User: The target is the bacterial putative colanic acid biosynthesis acetyltransferase WcaF.

Target sequence: MNTVTLGKYNNEWYKPGRSRLLQVLWHFIGSPLVCSYWLPFSSAKVKLLRLFGARIGKNVTTKPGVLVKYPWHLVVGDDCWLGERCWVDNLTTVRLGNNVCISQGAYLCTGNHDWNDPCFGLMVSPIQLNDGSWVGANSLLGPGTVLGQCAVISAGSVITGIIPDYEIYAGNPAQFVKKRVIRSSEIVVAGAQEAT

Starting nanobody, numbered sequentially: QVQLVESGGGLVQAGGSLRLSCAASGFTFTIFMMGWYRQAPGKQRELVAAIFAEGDTAYADFVKGRFTISRGNAKNTVYLQMNSLSVEDTAVYYCATNGFDDESYSYKTYWGQGTQVTVSS

Co-folded model of the target and the binder:
């Protein structure tokens, strides 16, 4: 009868991808400033993320309480929203295309442990959110998740794997709900910015 | 100039196999993700499989273990091995990749021209 021995956990193989000094500066200075509720300006927080190695496009909004584990593993396209208290737990790459919305409290988790490993071995896999996709409030995306173009994960959902383009999923585990139909827009709709 | 060229499509009987290739050129840095999409007549384009720069893979649910995405020895080539093909797999298959262009400071998606896969019953 085999058991789990957490004391034998070893993650020495894992490399965060930057020097220890940079990691300390991010943890104790950069992350608190980006997370701060006292500094409301998205443009300043985006510049700080870029300073620490994030690739972030134009016109990106980052709300208070946003946590990014390692900025140098973050890629964000144009016109994206990082909602209040969302957590980009990016031990490896998290990539947002253009026009991606991450609603408040969402958790993007790139790390897991092997269920069958008695030493509780660390596993990491990237997350990709394609153009126009939308992560609903307080949803959890697991390692290796790919959201298709304009895919939606409804609030409070848990998902891993590929979500097809223009499909809405909900629940834990998330299941297909319906196709997303986006109305024709000529100028009037400020769309994804107001979608909750 | 980023270019993606697909090959390996054709006509195959149900239950058969094909191997698609995608040759990529014009990249100045490591590609973040390469993927295979398909578009059947009258249907929306859909992601079939993806391979990340880190080597991790993801598959659509309809693949059900029949397809395998892999990289060639050179990082410029991605393959899709398609086994146990059925009529529902008939589509134009596209290679796609995502990258961040540091000069224009923008996230971009690049597409190939597609290769036809036809599965006869």
């Amino acid at each position: 009868m085999n058991t789990v021995t957490l004391g034998k956990y070893n993650n020495e193989w894992y490399k965060p991808g930057r020097s220890r000094l940079l990691q300390v500066l991010w943890h104790f200075i950069g992350s608190p400033l980006v997370c701060s509720y006292w500094l409301p300006f998205s443009s300043a927080k985006v510049k700080l993320l870029r300073l620490f190695g994030a690739r972030i496009g134009k016109n990106v909004t980052t709300k208070p309480g946003v946590l990014v584990k390692y900025p140098w593993h973050l890629v964000v396209g144009d016109d994206c929203w990082l909602g209040e208290r969302c957590w980009v737990d990016n031990l490896t790459t998290v990539r947002l295309g253009n026009n991606v919305c991450i609603s408040q409290g969402a958790y993007l988790c790139t790390g897991n442990h092997d269920w069958n490993d008695p030493c509780f071995g660390l596993m990491v896999s990237p997350i990709q959110l394609n153009d126009g996709s939308w992560v609903g409030a307080n949803s959890l995306l697991g390692p290796g998740t790919v959201l298709g173009q304009c895919a939606v994960i409804s609030a409070g959902s848990v998902i891993t794997g590929i979500i097809p383009d223009y499909e809405i999923y909900a629940g834990n585990p998330a299941q297909f709900v319906k196709k997303r139909v986006i109305r024709s827009s000529e100028i009037v709709v400020a769309g994804a910015q107001e979608a909750t | 100039q980023v270019q993606l060229v697909e090959s390996g499509g054709g006509l195959v009987q149900a239950g058969g196999s094909l191997r698609l290739s995608c040759a990529a050129s014009g990249f100045t840095f490591t590609i973040f993700m390469m993927g295979w999409y398909r578009q059947a007549p009258g249907k929306q384009r859909e992601l079939v499989a993806a391979i990340f720069a880190e080597g991790d893979t993801a598959y659509a649910d309809f693949v059900k273990g029949r397809f395998t995405i892999s990289r060639g020895n050179a990082k410029n080539t991605v393959y899709l091995q398609m086994n146990s093909l059925s009529v529902e797999d008939t589509a134009v298959y596209y290679c796609a990749t995502n990258g961040f262009d540091d000069e224009s400071y923008s996230y971009k998606t690049y597409w190939g021209q597609g290769t036809q896969v036809t599965v006869s019953s």

Expert: All structures and outcomes here are predictions from a model, and none has been checked by experiment.

User: What does F52Y do in the binder's CDR2?

Expert: F52Y is expected to give a much weaker binder. F52 rests against the target's P126, Q128 and V146. Tyrosine keeps the first two but loses V146, and the binder's M33 comes away from target Q128. The added hydroxyl may fit poorly on this largely nonpolar patch.

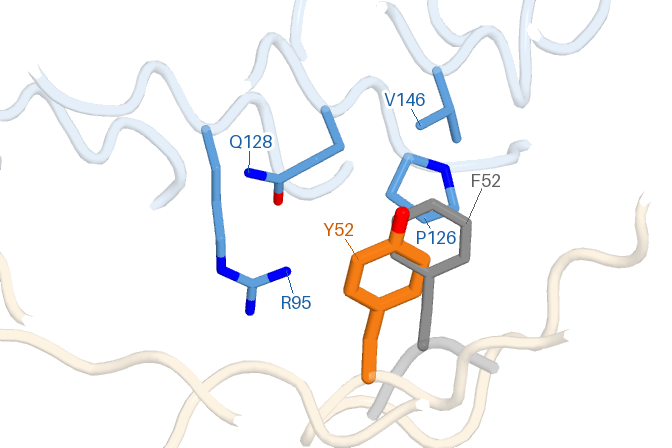
F52Y is shown with the old side chain gray, the new one orange, and target R95, P126, Q128 and V146 blue. These views use one predicted model apiece and draw its polar contacts as dashes; the discussion ignores those that don't recur across predictions.

User: What about E54F in the same loop?

Expert: This mutation is computed to be strongly unfavorable. E54 hydrogen-bonds to the target's T93, which a phenyl ring cannot do. The variant has no reliably predicted binding position, so blaming that lost bond is an inference.

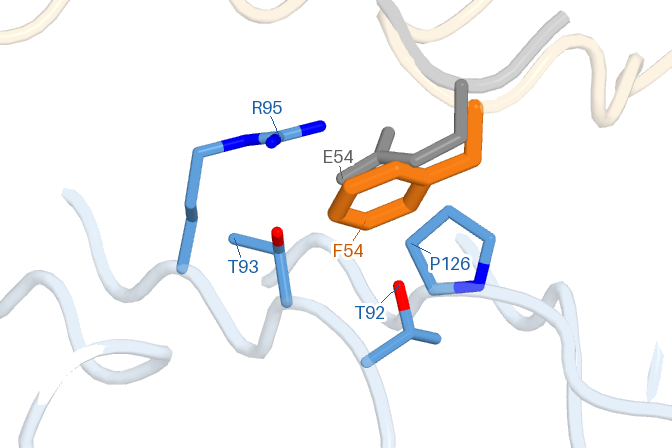
E54F is overlaid on the earlier pose beside target T92, T93, R95 and P126.

User: And A58Y, also in CDR2?

Expert: A much weaker binder is expected. The small A58 touches the target's I162, and with tyrosine there the complex cannot be modelled with confidence. A rigid, bulky ring may be hard to accommodate.

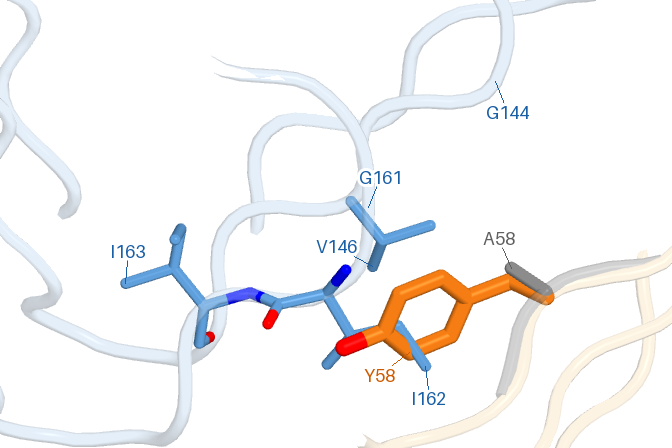
A58Y is overlaid on the earlier pose near target G144, V146, G161 and I162.

User: How does F32D in CDR1 fare together with F100Y, D102E and S104D in CDR3?

Expert: The combination is computed to be unfavorable. D32 forms a salt bridge with target R95, but gives up F32's backbone hydrogen bond to that residue and its contact with target V75. Y100 keeps its packing and adds a hydrogen bond to the backbone of target I56, while D104 gains a backbone hydrogen bond to target K58. E102 touches target R55 without the former salt bridge, and binder Y105 stops packing against target R50 and I56. The new polar contacts apparently do not repay the losses, though no single mutation can be blamed.

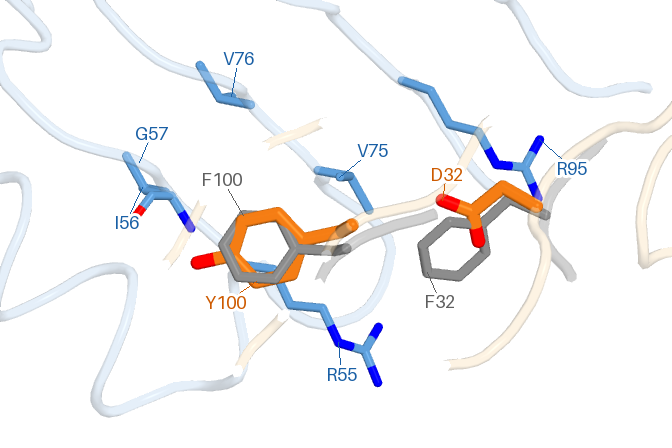
F100Y and F32D appear with target R55, I56, V75 and R95.

User: What happens with E54L in CDR2?

Expert: E54L is expected to make a far weaker binder. The hydrogen bond to target T93 becomes impossible, and no dependable pose emerges. Since leucine and phenylalanine both fare badly, removing glutamate's carboxylate seems a likelier cause than the shape of either replacement.

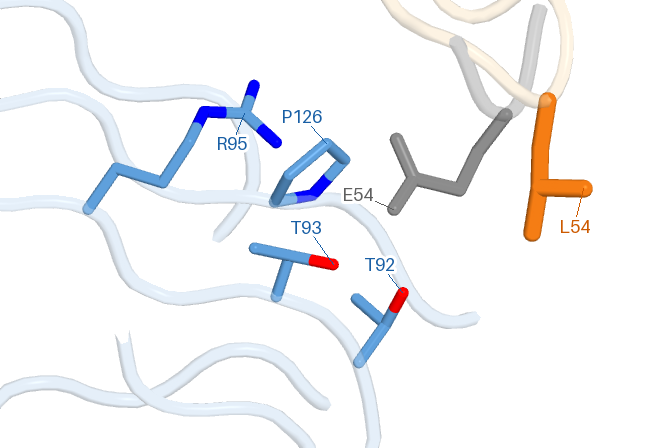
E54L is superimposed on the earlier pose with target T92, T93, R95 and P126.

User: Suppose D56N and A58R in CDR2 are combined with N98D and E103D in CDR3.

Expert: That variant is computed to be highly unfavorable. N56 still touches target P126 but loses D56's hydrogen bond and packing with target S125. R58 trades target I162 for contact with V146 and a hydrogen bond to the G144 backbone, while binder F52 loses its own contact with target V146. Binder position 98 only grazes the target and 103 makes no lasting contact, before or after. The CDR2 losses may matter most, but the mutations are not separated.

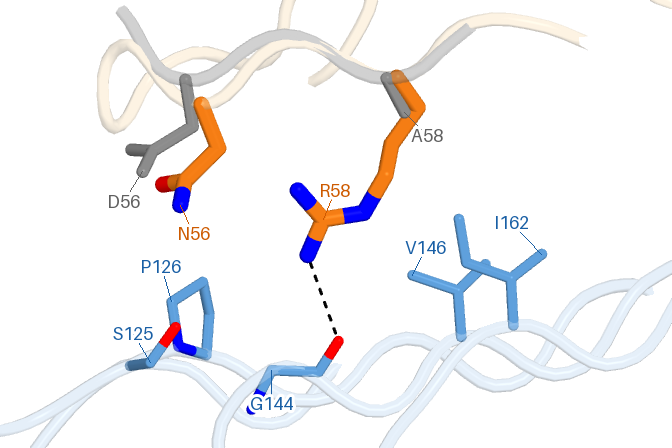
A58R and D56N are shown near target S125, P126, G144 and V146, with the old binder overlaid on the new pose.

User: What does S104D do alone?

Expert: It is computed to be about neutral, so the starting nanobody remains the best design so far. S104 in CDR3 only brushes target K58, whereas D104 makes a backbone hydrogen bond to it. Binder D56 meanwhile loses its packing against target S125, and these changes may offset each other.

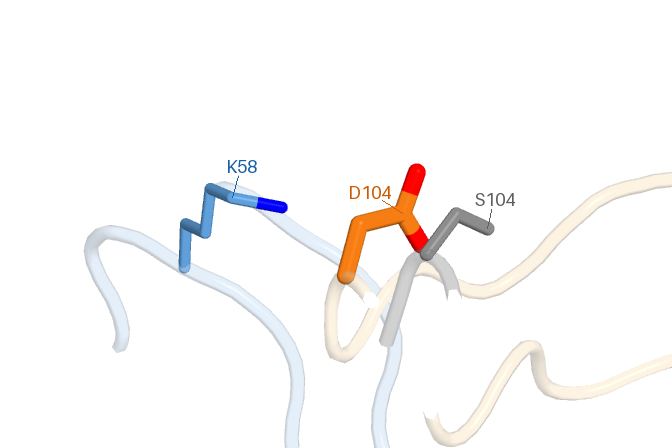
S104D is drawn beside target K58.

User: And F100S in CDR3?

Expert: The expected result is a much weaker binder. F100 lies against the target's R55, I56 and V75. Serine is small and polar, probably unable to cover that surface, and the variant's placement on the target becomes uncertain.

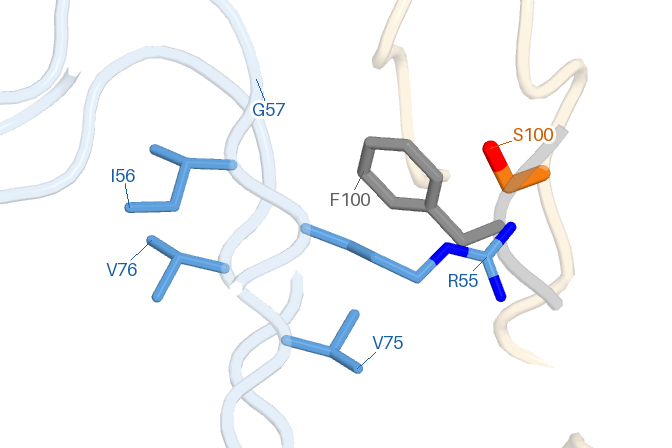
F100S appears with target R55, I56, G57, V75 and V76.

User: How about Y107R, further along that loop?

Expert: Y107R is computed to be very unfavorable. Y107 sits against target V75, G77 and G97, hydrogen-bonds to target Q128 and makes a backbone hydrogen bond to target N98. No trustworthy pose is found with arginine, whose flexible, charged side chain may be a poor substitute for a flat ring lying over glycines.

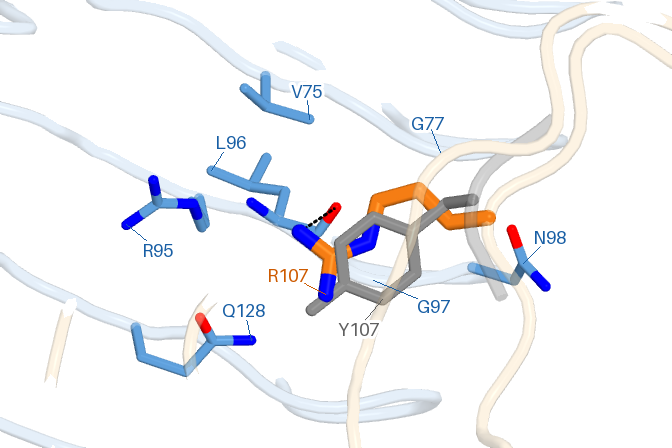
Y107R is shown among target V75, G77, G97, N98 and Q128.

User: What does A58Q do in CDR2?

Expert: A58Q is expected to give a stronger binder, and it becomes the best design so far. Glutamine keeps alanine's contact with target I162, adds packing against G144 and V146, and hydrogen-bonds to the G144 backbone. A flexible, neutral amide seems to suit this spot. Arginine reaches the same backbone in the earlier combination, but without retaining target I162.

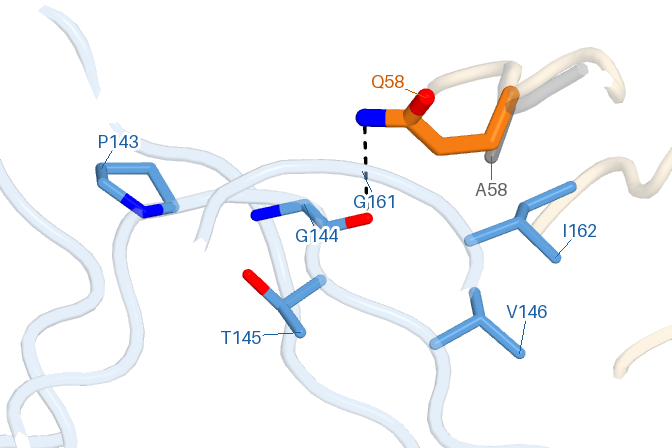
A58Q is drawn with target G144, T145, V146, G161 and I162.

User: With Q58 in place, what about D56W in CDR2 plus F100K, D102K and S106Y in CDR3?

Expert: Together they are computed to be strongly unfavorable, and the binding geometry is unresolved. They remove the side chains that hydrogen-bond to target S125, cover target V75 and form the salt bridge with target R55, whereas S106 only skims target D78. Two lysines near R55 could be repelled, but individual effects are unknown.

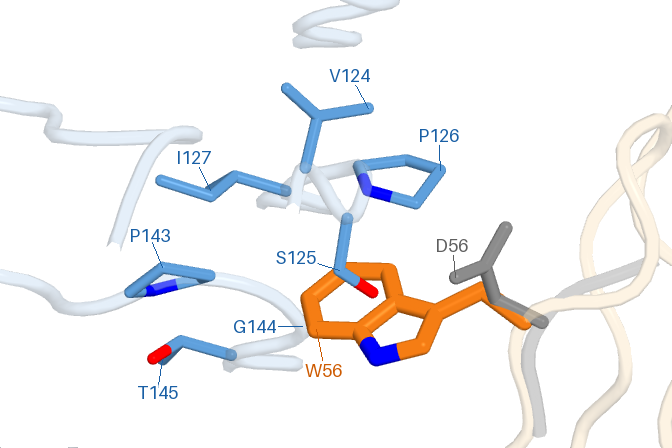
D56W is overlaid on the earlier pose near target V124, S125, P126 and G144.

User: And A53S and D56P in CDR2 with F100Y and K108R in CDR3?

Expert: This variant is expected to be a far weaker binder. The nanobody shifts, and Y100 now packs against and hydrogen-bonds to target R95. P56 lacks the hydrogen bond to target S125, and S53 and R108 make little or no contact. Binder F32 gains target P126 and Q128, and binder Y37 gains I162. However, binder M33 and F52 both leave target Q128, and Q58 loses its bond to target G144. The shift cannot be assigned to any one mutation.

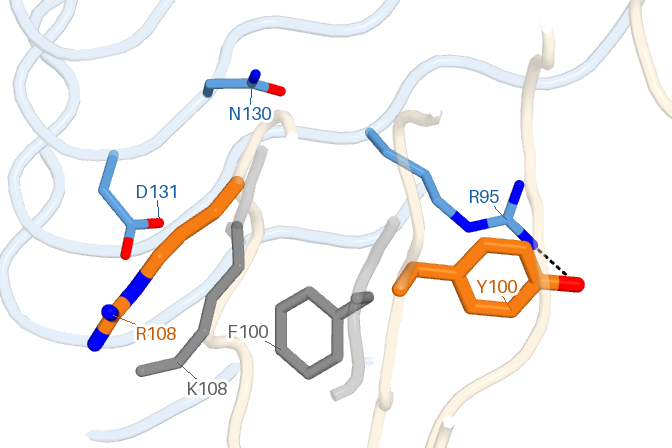
F100Y and K108R appear with target R95, N130 and D131, with the old binder overlaid on the new pose.

User: What is the effect of F100Y by itself?

Expert: It is computed to be unfavorable by a wide margin. Of phenylalanine's contacts with target R55, I56 and V75, tyrosine retains only V75. The hydroxyl finds partners in the earlier combinations, yet neither improves the design, suggesting that this site prefers a plain nonpolar ring.

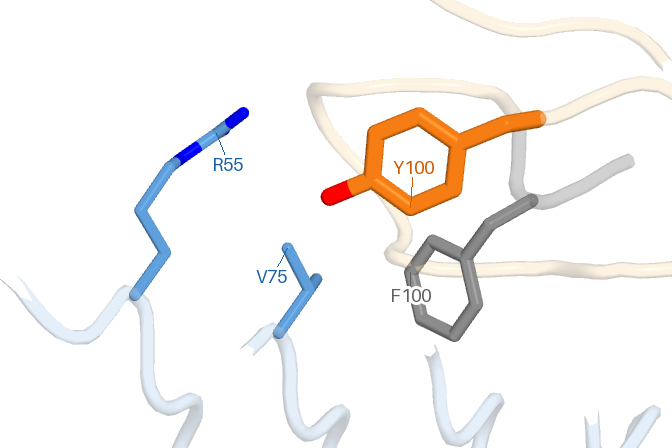
F100Y is shown beside target R55 and V75, with the old binder overlaid on the new pose.

User: How does Y107F in CDR3 fare?

Expert: On this background, a much weaker binder is expected. Y107 lies against target V75, G77, G97 and N98 and hydrogen-bonds to target Q128. Phenylalanine keeps the ring but has no hydroxyl for such a bond. That may matter in this setting, although the modelled complex is too uncertain to show it.

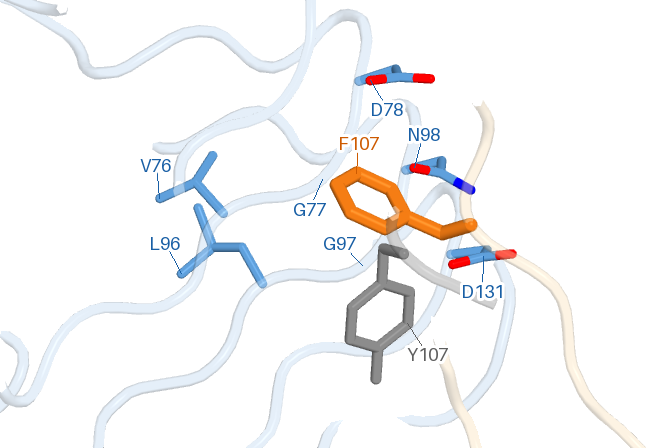
Y107F is superimposed on the earlier pose near target G77, L96, G97 and N98.

User: What about E54Q in CDR2?

Expert: E54Q is computed to be highly unfavorable. In the best design so far, E54 hydrogen-bonds to target T93, forms a salt bridge with R95 and touches P126. Glutamine is similar in size and can still hydrogen-bond, yet gives no reliable pose. Along with the phenylalanine and leucine results, this points to a need for the negative charge.

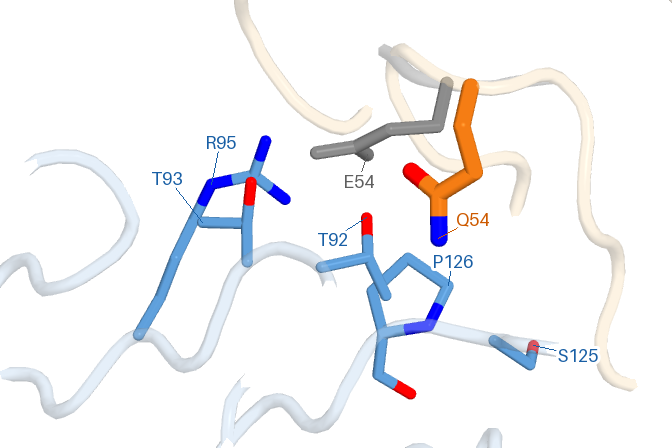
E54Q is overlaid on the earlier pose with target T93, R95, S125 and P126.

User: And F29G in CDR1?

Expert: The mutation is computed to be favorable, and it joins A58Q in the best design so far. Neither F29 nor G29 makes steady contact with the target, so direct contacts do not explain the gain. Next door, binder T30 acquires a hydrogen bond to target R55, while binder F100 loses target I56. Glycine may let the loop settle differently.

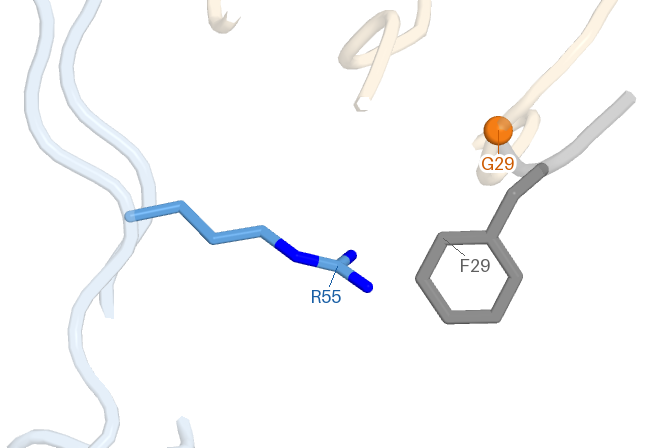
F29G is drawn with target R55.

User: What happens on adding T30I and F32L in CDR1, D56P in CDR2 and Y107F in CDR3?

Expert: This variant is expected to be a stronger binder, and all four mutations carry forward. I30 packs against target R55 in place of threonine's hydrogen bond. L32 preserves F32's contacts with target V75 and R95, including the backbone hydrogen bond. P56 rests on target S125 and P126 without aspartate's hydrogen bond. F107 loses the bond to target Q128, but keeps G97 and gains L96 and a backbone hydrogen bond to target N98.

Elsewhere, the binder's own N98 now hydrogen-bonds to target Q128, binder M33 reaches target V146, and binder F52 exchanges target Q128 for G144. Binder Y105 loses its bond to target R50. The new partner for Q128 may explain why Y107F is tolerated here despite its earlier cost, but no mutation can be credited individually.

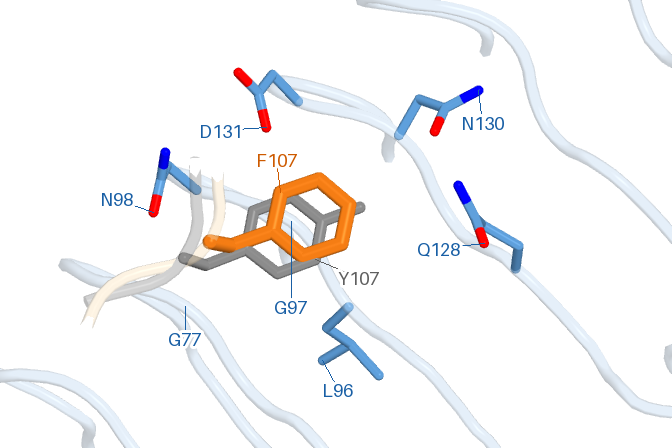
Y107F appears among target G77, L96, G97, N98 and Q128.

User: What does F100L do in CDR3 of that design?

Expert: F100L is computed to be strongly unfavorable and is not kept. Leucine scarcely reaches target R55 and V75, which phenylalanine covers. Binder I30 and L32 also lose their respective contacts with those residues, and F107 loses its backbone bond to target N98. New contacts from binder Y105 to target R55 and G57, and from F107 to target Q128, apparently cannot compensate. Nonpolar character alone seems insufficient here.

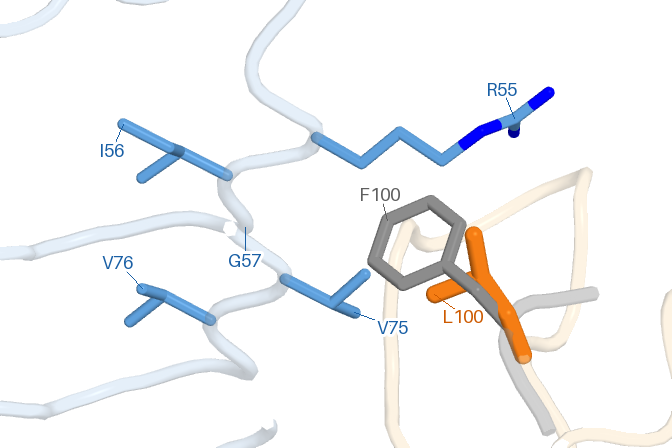
F100L is shown with target R55, I56, G57, V75 and V76.

User: Which design is best overall?

Expert: It carries F29G, T30I, F32L, D56P, A58Q and Y107F. It is expected to be a much stronger binder than the starting nanobody, and its interface is predicted with confidence.

Final sequence: QVQLVESGGGLVQAGGSLRLSCAASGFTGIILMMGWYRQAPGKQRELVAAIFAEGPTQYADFVKGRFTISRGNAKNTVYLQMNSLSVEDTAVYYCATNGFDDESYSFKTYWGQGTQVTVSS

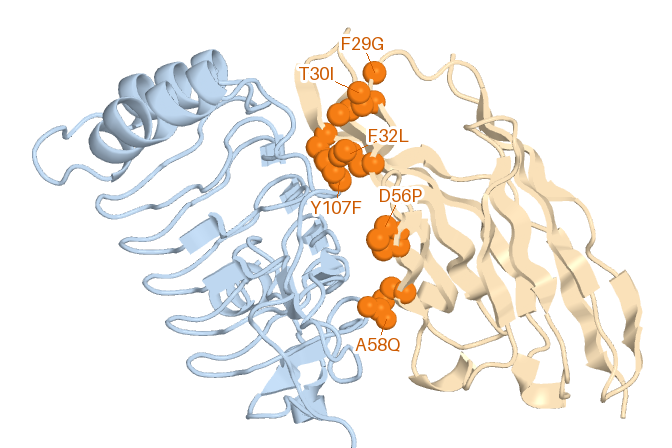
The whole final complex shows the target in pale blue and the binder in pale orange, with side chains that differ from the start as orange spheres.

User: What does this target want from a binder?

Expert: The predictions favor nonpolar packing supported by a few well-placed polar groups. In CDR2, that means phenylalanine at 52 against target P126 and V146, negatively charged glutamate at 54 for target T93 and R95, and glutamine at 58 reaching the target's G144 backbone and I162. In CDR3, they favor phenylalanine at 100 over target R55 and V75, and an aromatic ring at 107 over target G97. The best design also retains the salt bridge from binder D102 to target R55 and a hydrogen-bond partner for target Q128. Glycine is favored at binder position 29, while I30, L32, P56 and F107 are supported only as a group.

The predictions argue against removing the charge at binder position 54, putting tyrosine at 52, 58 or 100, shrinking F100, or placing arginine at 107. Even adding or removing one hydroxyl can carry a large computed cost, and Y107F shows that the result can depend on the rest of the binder.